Designing a minibinder against an F5/8 type C domain-containing protein

The target is an F5/8 type C domain-containing protein from Bacteroidota.

Target sequence: MVVSNYGTEEKIVSDSTSIIQIKETMNGINWNEFHQVILSTDDHNWIEVGGSLIEDGLSSVYEENGQSFIINKPPSSIDHMTGILISYFNGDGKFKQENKYK

Starting binder sequence: PPPPPDDDFDDFDLDELLEAAQSGGAEDVRRVIRQIIFRYFARRARTRLRRIWRRFRRRRGGSNGLYLVVFQMYRENRERMFRLLMARLFRRLQ

In silico complex, binder last:
């Protein structure tokens, strides 16, 4: 475990992701601390969910074709964020339809 | 440690912060600051993802997979960022 600049730590959970892995990762995080969870296909195509339940609130950002978009309303729960990640994994576009990004 | 880089803050984000301070209350200002911090770390994560992708491409010979990465940011760093953004807000209000 390596502490990065400003105390940020990174952990690569999987390089062969599954829906079960996504759910276990999201449920295993202590969301009383600030975390960011990212699904990525390449360095220009990724989605992020995260924040904390205590102080920071929740948020989501995705990048597509070199442009990034942030969710307009904070996700309502960890399960909401998990659903966003699963939609991105499936490639079905529901996360963009069900959430307004700007 | 070096000061947090503030050159990655979008002018749009600072304009949004100023609007919240002029028309909203302290709760609105805190909410906007949290969103700015979240965007900042998302942009920093992009740089880190590029380095991670280089390493995995070399090891896997160009295999395409969906990578799951978790970042944790400690409270002290977020509080420092919060203070920095408040200072910039006050300078903009003058």
């Amino acid at each position: 475990m390596v502490v990065s600049n400003y105390g940020t730590e990174e952990k690569i959970v999987s390089d062969s992701t599954s829906i079960i892995q996504i759910k276990e990762t999201m449920n295993g995080i202590n969301w009383n601390e600030f975390h960011q969870v990212i699904l990525s296909t390449d360095d220009h195509n990724w989605i992020e969910v995260g924040g904390s339940l205590i102080e920071d609130g929740l948020s989501s950002v995705y990048e597509e074709n070199g442009q990034s978009f942030i969710i307009n309303k904070p996700p309502s729960s960890i399960d909401h964020m998990t659903g966003i990640l699963i939609s991105y994994f499936n490639g079905d576009g529901k996360f963009k339809q069900e959430n307004k990004y700007k | 440690p070096p000061p947090p880089p503030d050159d990655d803050f979008d002018d749009f984000d600072l304009d949004e912060l100023l609007e919240a301070a002029q028309s909203g209350g302290a709760e609105d200002v805190r909410r906007v600051i949290r969103q700015i911090i979240f965007r900042y770390f998302a942009r920093r994560a992009r740089t880190r993802l590029r380095r991670i992708w280089r390493r995995f491409r070399r090891r896997r010979g160009g295999s395409n997979g969906l990578y799951l990465v978790v970042f944790q940011m400690y409270r002290e760093n977020r509080e420092r960022m919060f203070r920095l953004l408040m200072a910039r807000l006050f300078r903009r209000l003058q």

Every structure and effect described here is a computer prediction, and no binding has been measured.

What happens when the binder's strand takes two positive charges, Y67R/L68K? The variant is a poorer predicted binder than the starting design, which remains the baseline. Binder Y67 lies against target D15 and pairs its backbone with S40, while L68 rests among target V13, Q21, T25 and L39. The variant cannot be placed reliably, so its contacts are unknown, but a lysine would plausibly be costly in that partly hydrophobic site.

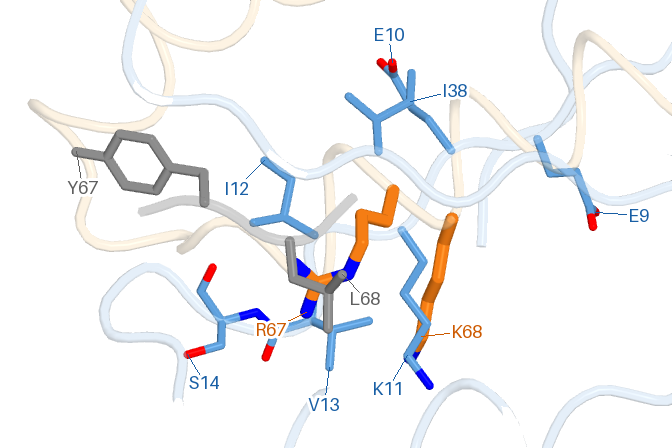
Y67R/L68K laid onto the earlier pose near target K11, I12, V13 and S14, with old side chains gray, new ones orange and target residues blue. The close-ups each come from a single predicted structure, whose polar contacts are dashed; the text counts only contacts that most of the models share.

How does Y67R fare alone? Predicted binding is about unchanged, and the mutation is not kept. The pose is again uncertain, so we cannot say whether the arginine reaches target D15. Still, the comparison points to L68K, alone or in combination, as the source of the previous loss.

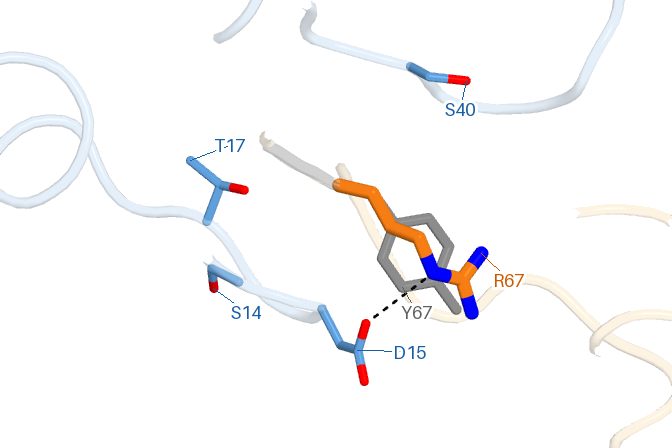
Y67R with target S14, D15, T17 and S40.

What does R55I/R60M do, in the binder's second helix and the loop after it? It makes no real difference to predicted binding, and the baseline stands. Binder R55 only grazes target E10, and R60 forms a salt bridge with D15. Neither replacement holds a contact, so that bridge seems dispensable, unless new packing of binder F41 and Y74 on target Y6 and N5 compensates.

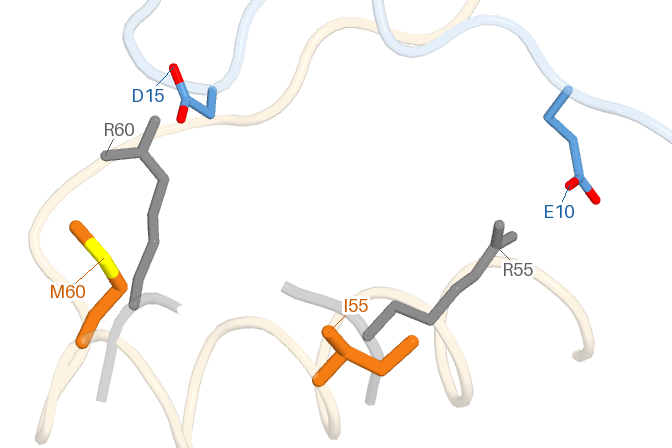
R55I/R60M with target E10 and D15.

Does Q72N/N77W, in the strand and third helix, change the prediction? The variant is level with the baseline and is set aside. Binder N72 keeps the glutamine's backbone hydrogen bond to target E9 and its contact with H35. At position 77, a hydrogen bond to the backbone of target Y6 gives way to tryptophan packing against that residue, apparently an even trade.

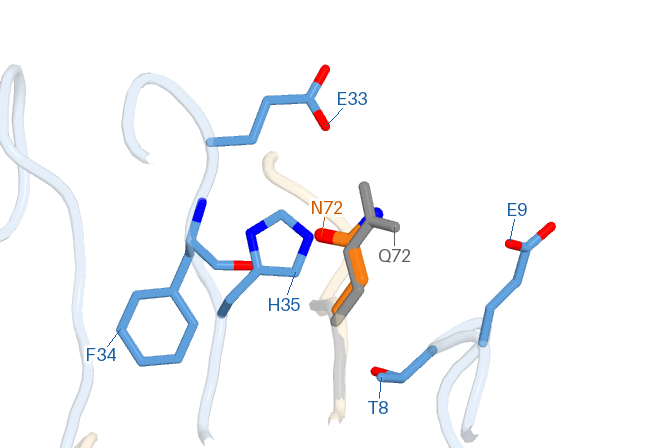
Q72N with target E9, E33, F34 and H35.

What follows from F38D/F71Y, in the second helix and the strand? This pair is predicted to diminish binding and is dropped. Binder F38 covers target F34, E48, G50, S59, S60 and V61, while F71 lies against E10 and I38. No reliable pose emerges for the variant. Replacing a broad ring with a small acid beside target E48 is a plausible cause, though the added hydroxyl at 71 could also contribute.

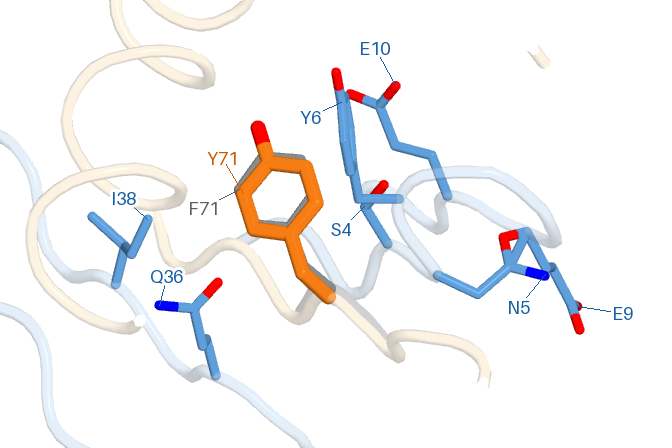
F71Y with target Y6, E10, Q36 and I38.

What is the effect of P3D, in the binder's N-terminal tail? Predicted binding holds steady, so the proline stays. Its backbone hydrogen bond to target Y6 disappears, as does the salt bridge from binder E16 to target K102, while binder F41 gains contact with Y6. The tail appears to contribute little.

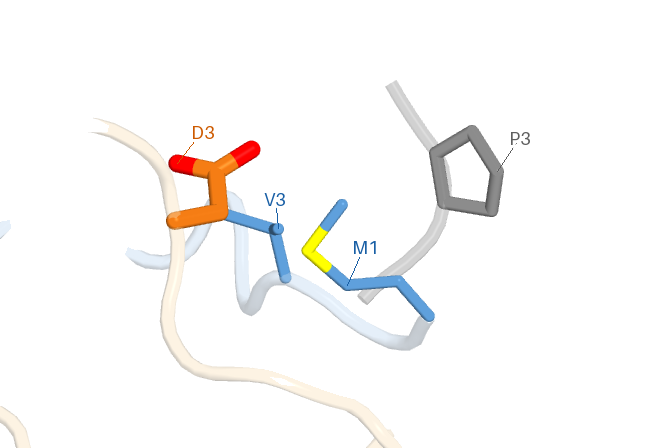
P3D, with the old binder laid onto the new pose, near target M1 and V3.

How does the strand respond to Y67K/F71L? The prediction is much the same, and neither mutation is kept. Binder K67 still lies against target D15 and pairs with S40. L71 retains E10 and the backbone bond to Q36, and touches Q36 in place of I38. Strand pairing uses main-chain atoms, which may explain why both side chains can change.

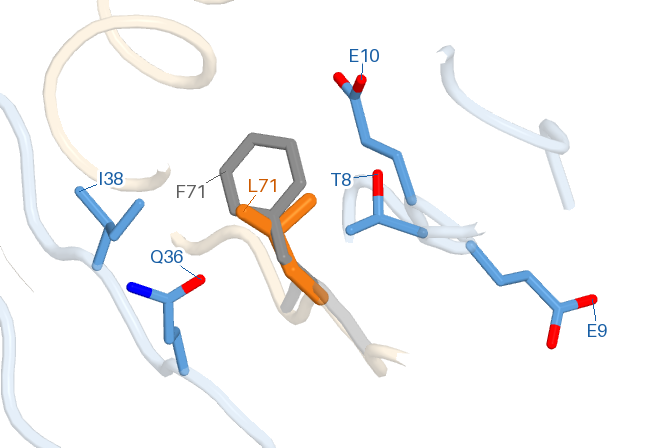
F71L with target T8, E10, Q36 and I38.

What comes of F38H/F82R, in the second and third helices? The variant is a better predicted binder and becomes the baseline. Binder H38 covers less surface than the phenylalanine, but stays against target G50 and S59 and adds a hydrogen bond to E48. R82 forms a salt bridge with target D56, where F82 had no lasting contact. Both suit this acidic region, and their shares of the gain cannot be separated.

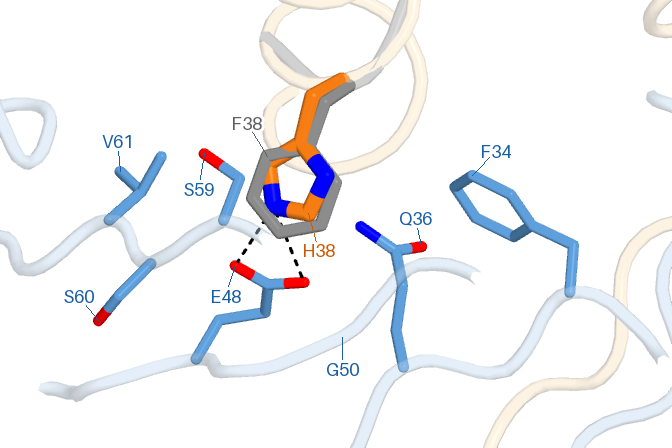
F38H with target F34, E48, G50 and S59.

Does F41Y/F71L, in the second helix and the strand, shift the result? It leaves predicted binding about where it was and is not carried forward. Binder Y41 keeps target Y6 but loses F34. L71 exchanges packing against E10, Q36 and I38 for contact with Y6, while its backbone bond to Q36 survives. Again the pairing seems to matter more than the ring at 71.

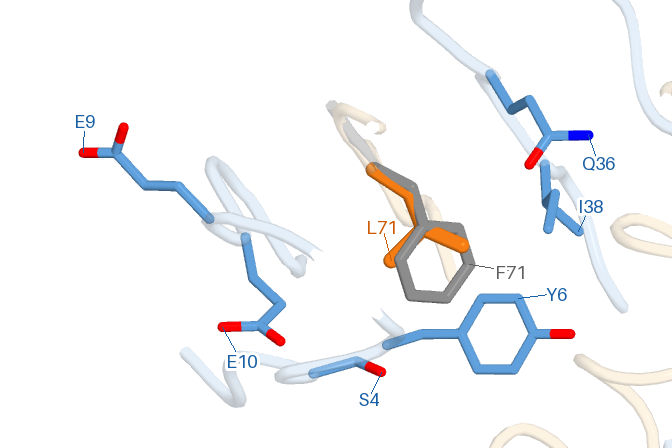
F71L with target Y6, E10, Q36 and I38.

What does Y67L do in the strand? It is predicted to boost binding and joins the baseline. Like the tyrosine, binder L67 touches target D15 and pairs with S40. Nearby, binder F56 gains contact with D15 and L66 with target L39, although binder M73 loses Y6. Leucine may let its neighbors settle more closely, but its own contacts do not explain the gain.

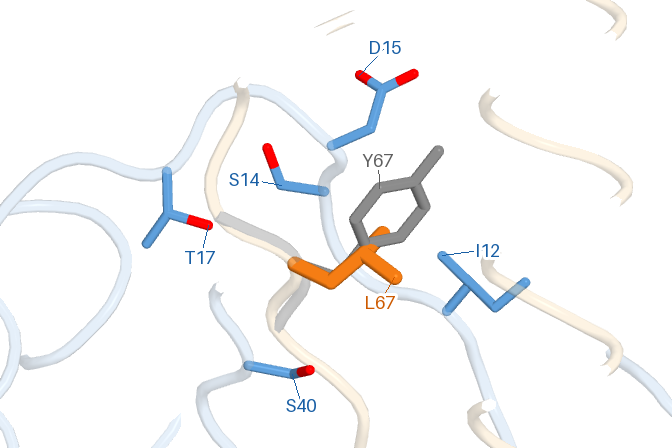
Y67L with target S14, D15, T17 and S40.

What about L66Q/Y74P, in the loops flanking the strand? The variant is neither a better nor a poorer predicted binder, and the baseline is retained. Binder Q66 keeps the backbone hydrogen bond to target T17 and still lies against L39, T41 and F89. P74 has neither a backbone NH nor a hydroxyl, and loses the tyrosine's hydrogen bonds to target G7 and E9, at little apparent cost.

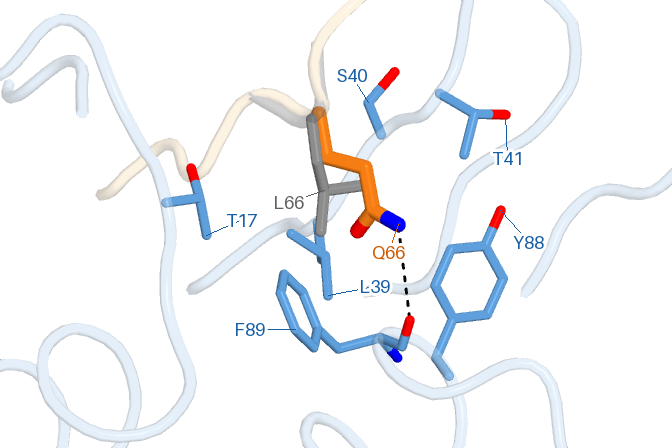
L66Q with target T17, L39, T41 and F89.

And if the same proline comes with a second-helix mutation, as H38S/Y74P? Binding is predicted to diminish, so both are discarded. Binder S38 hydrogen bonds to target S59, but gives up the histidine's bond to E48 and its packing against F34, G50 and S59. P74 again loses its bonds to G7 and E9. Since the previous step tolerated that proline, the missing ring at 38 is the likelier cause.

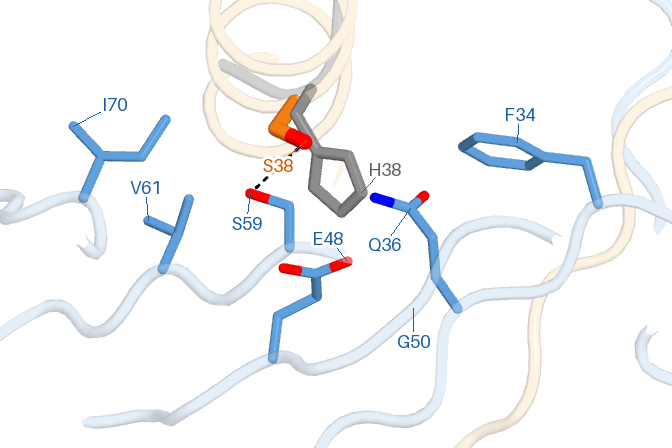
H38S with target F34, E48, G50 and S59.

How does A42V/L67M, in the second helix and the strand, compare? Predicted binding is essentially the same, and the baseline stands. Binder V42 keeps the alanine's contact with target V61 but loses W46. M67 still pairs with S40 and touches target V2 instead of D15. Binder R82 loses its salt bridge to D56 as R78 gains one to E55, so these shifts may cancel.

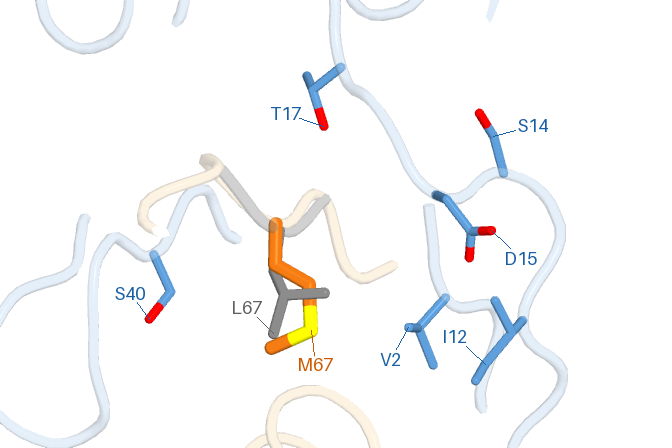
L67M with target V2, D15 and S40.

What does F56I do, late in the second helix? It has no clear effect on predicted binding and is not kept. Binder F56 rests against target D15, which the isoleucine hardly reaches. Along the strand and the adjoining loop, some contacts form and others lapse. The aromatic ring here appears optional.

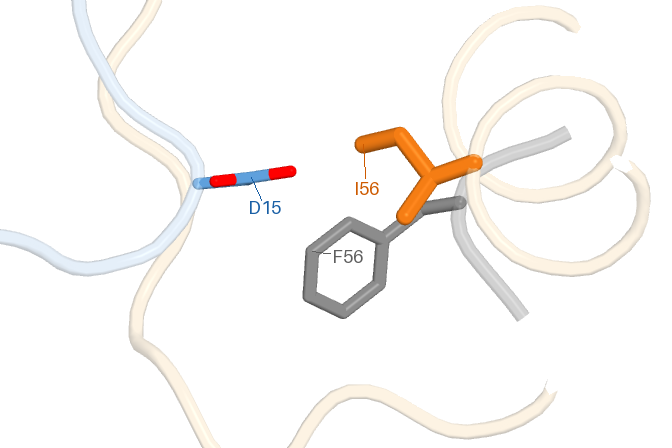
F56I with target D15.

What results from G62S/Q72E, in the loop before the strand and the strand itself? The pair makes a better predicted binder and is adopted. Binder position 62 has no lasting target contact either way. E72 stays against target H35, but loses the backbone bond to E9 and sits near the similarly charged E33. These contacts do not explain the improvement, though a new salt bridge from binder R57 to target D43 may help.

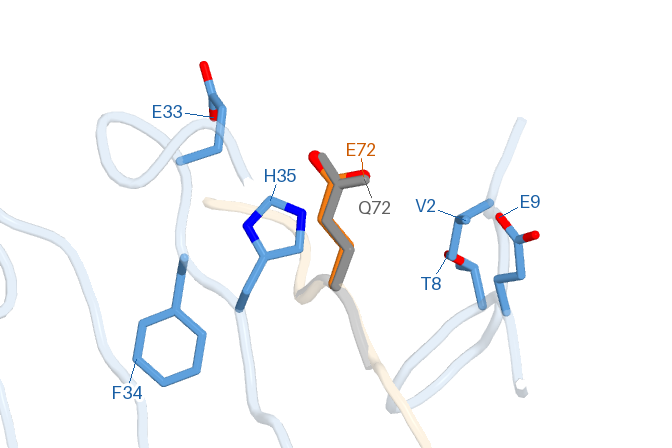
Q72E with target E9, E33 and H35.

What happens with R50H/R75H, in the second and third helices? The outcome is a poorer predicted binder, and both arginines stay. Binder H50 still touches target D43 and adds a hydrogen bond to its backbone, while H75 replaces a salt bridge to target E55 with a hydrogen bond. Histidine is mostly neutral, so reduced attraction to this acidic surface is a reasonable explanation, though neither mutation is tested alone.

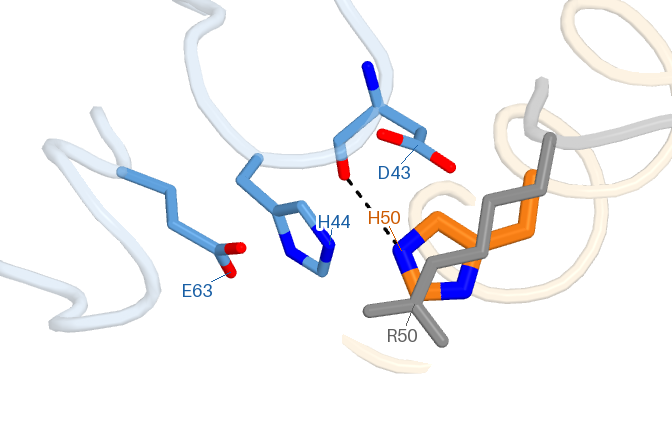
R50H with target D43, H44 and E63.

How does W53K/R60Y, in the second helix and the following loop, turn out? It is predicted to diminish binding sharply and is rejected. Binder W53 hydrogen bonds to target S40 and spreads across S40, T41, D42 and D43. Lysine only brushes the two aspartates, and the contact of binder L49 with target W46 and the bridge from R57 to D43 also vanish. Position 60 has no lasting contact before or after, so losing the broad indole ring probably does the damage.

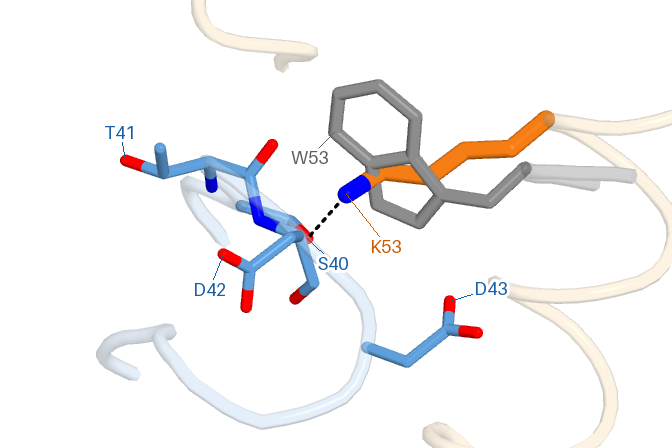
W53K with target S40, T41, D42 and D43.

What is the effect of R78V, in the third helix? Binding is predicted to get a boost, and valine enters the baseline. Binder R78 touches target F34 and forms a salt bridge with D56, whereas V78 keeps only F34. Binder R75 also loses its bridge to E55, but H38 gains a hydrogen bond to the backbone of target D56, and F71 and M73 gain packing against Q36. A compact hydrophobic side chain may allow a closer fit that outweighs the lost bridges.

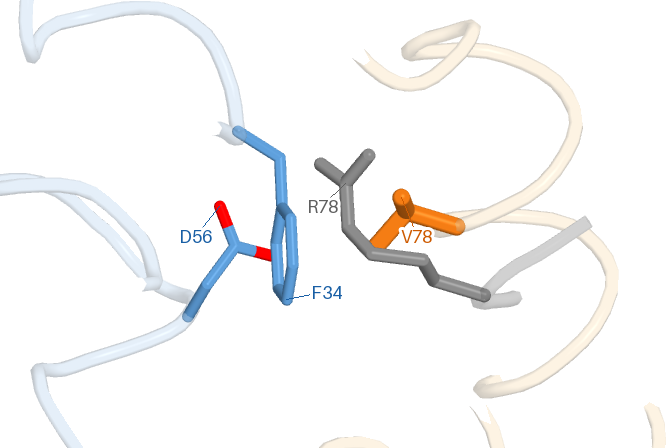
R78V with target F34 and D56.

What does Q35R/M73V do, in the second helix and the strand? This variant is a better predicted binder and becomes the baseline. Binder R35 lies against target I70, which the glutamine only skimmed, despite the positive charge of target K102 nearby. V73 preserves the backbone bond to F34 and the packing against F34 and Q36, and binder Y74 gains a hydrogen bond to target E9. Valine's preference for strands may steady the pairing, but either mutation could be responsible.

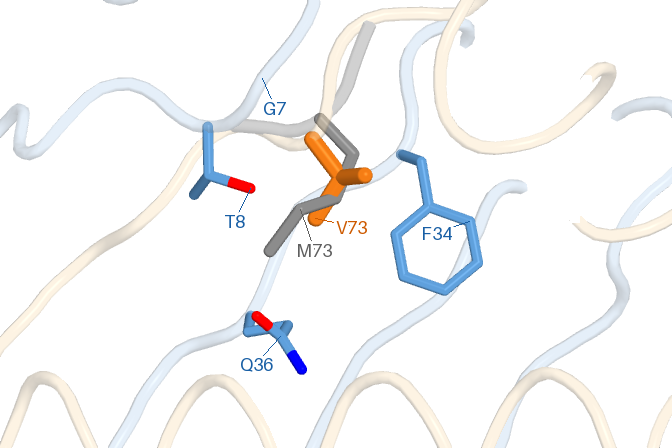
M73V with target G7, T8, F34 and Q36.

That baseline is the best design overall. It carries Q35R, F38H, G62S, Y67L, Q72E, M73V, R78V and F82R, and is a far better predicted binder than the start, with a confidently modelled interface.

Final binder sequence: PPPPPDDDFDDFDLDELLEAAQSGGAEDVRRVIRRIIHRYFARRARTRLRRIWRRFRRRRGSSNGLLLVVFEVYRENVERMRRLLMARLFRRLQ

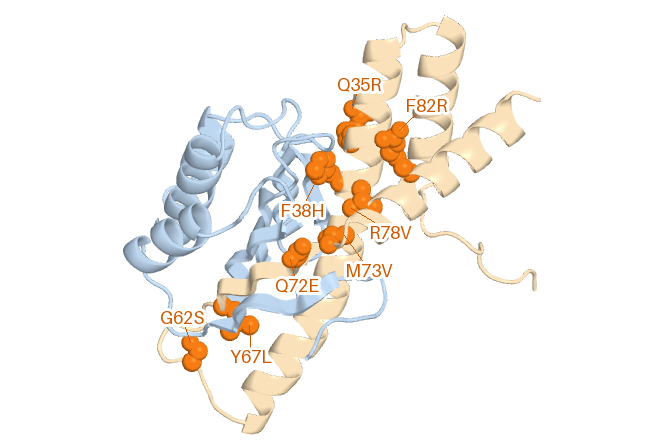
The whole final complex, with the target pale blue, the binder pale orange and side chains that differ from the start as orange spheres.

The predictions favor a binder strand, residues 67 to 73, that pairs with target F34 to S40 on one side and E9 to S14 on the other. They favor leucine at 68 against target T25 and L39, leucine at 67, and hydrophobic residues at 70 and 73, while 66 and 71 tolerate some change. In the second helix, they favor tryptophan at 53 across target S40 to D43 and a ring at 38, with histidine able to hydrogen bond to the acidic region around E48 and D56. Valine suits position 78 beside target F34.

Arginines facing the target's acids, as at 50 and 75, appear worth keeping, although the gain at 78 shows that a salt bridge is not always the best use of a position. The predictions argue against lysine at 53 or 68, a small polar or acidic residue at 38, and histidines at both 50 and 75, with the caution that each of these losses comes from a double mutation.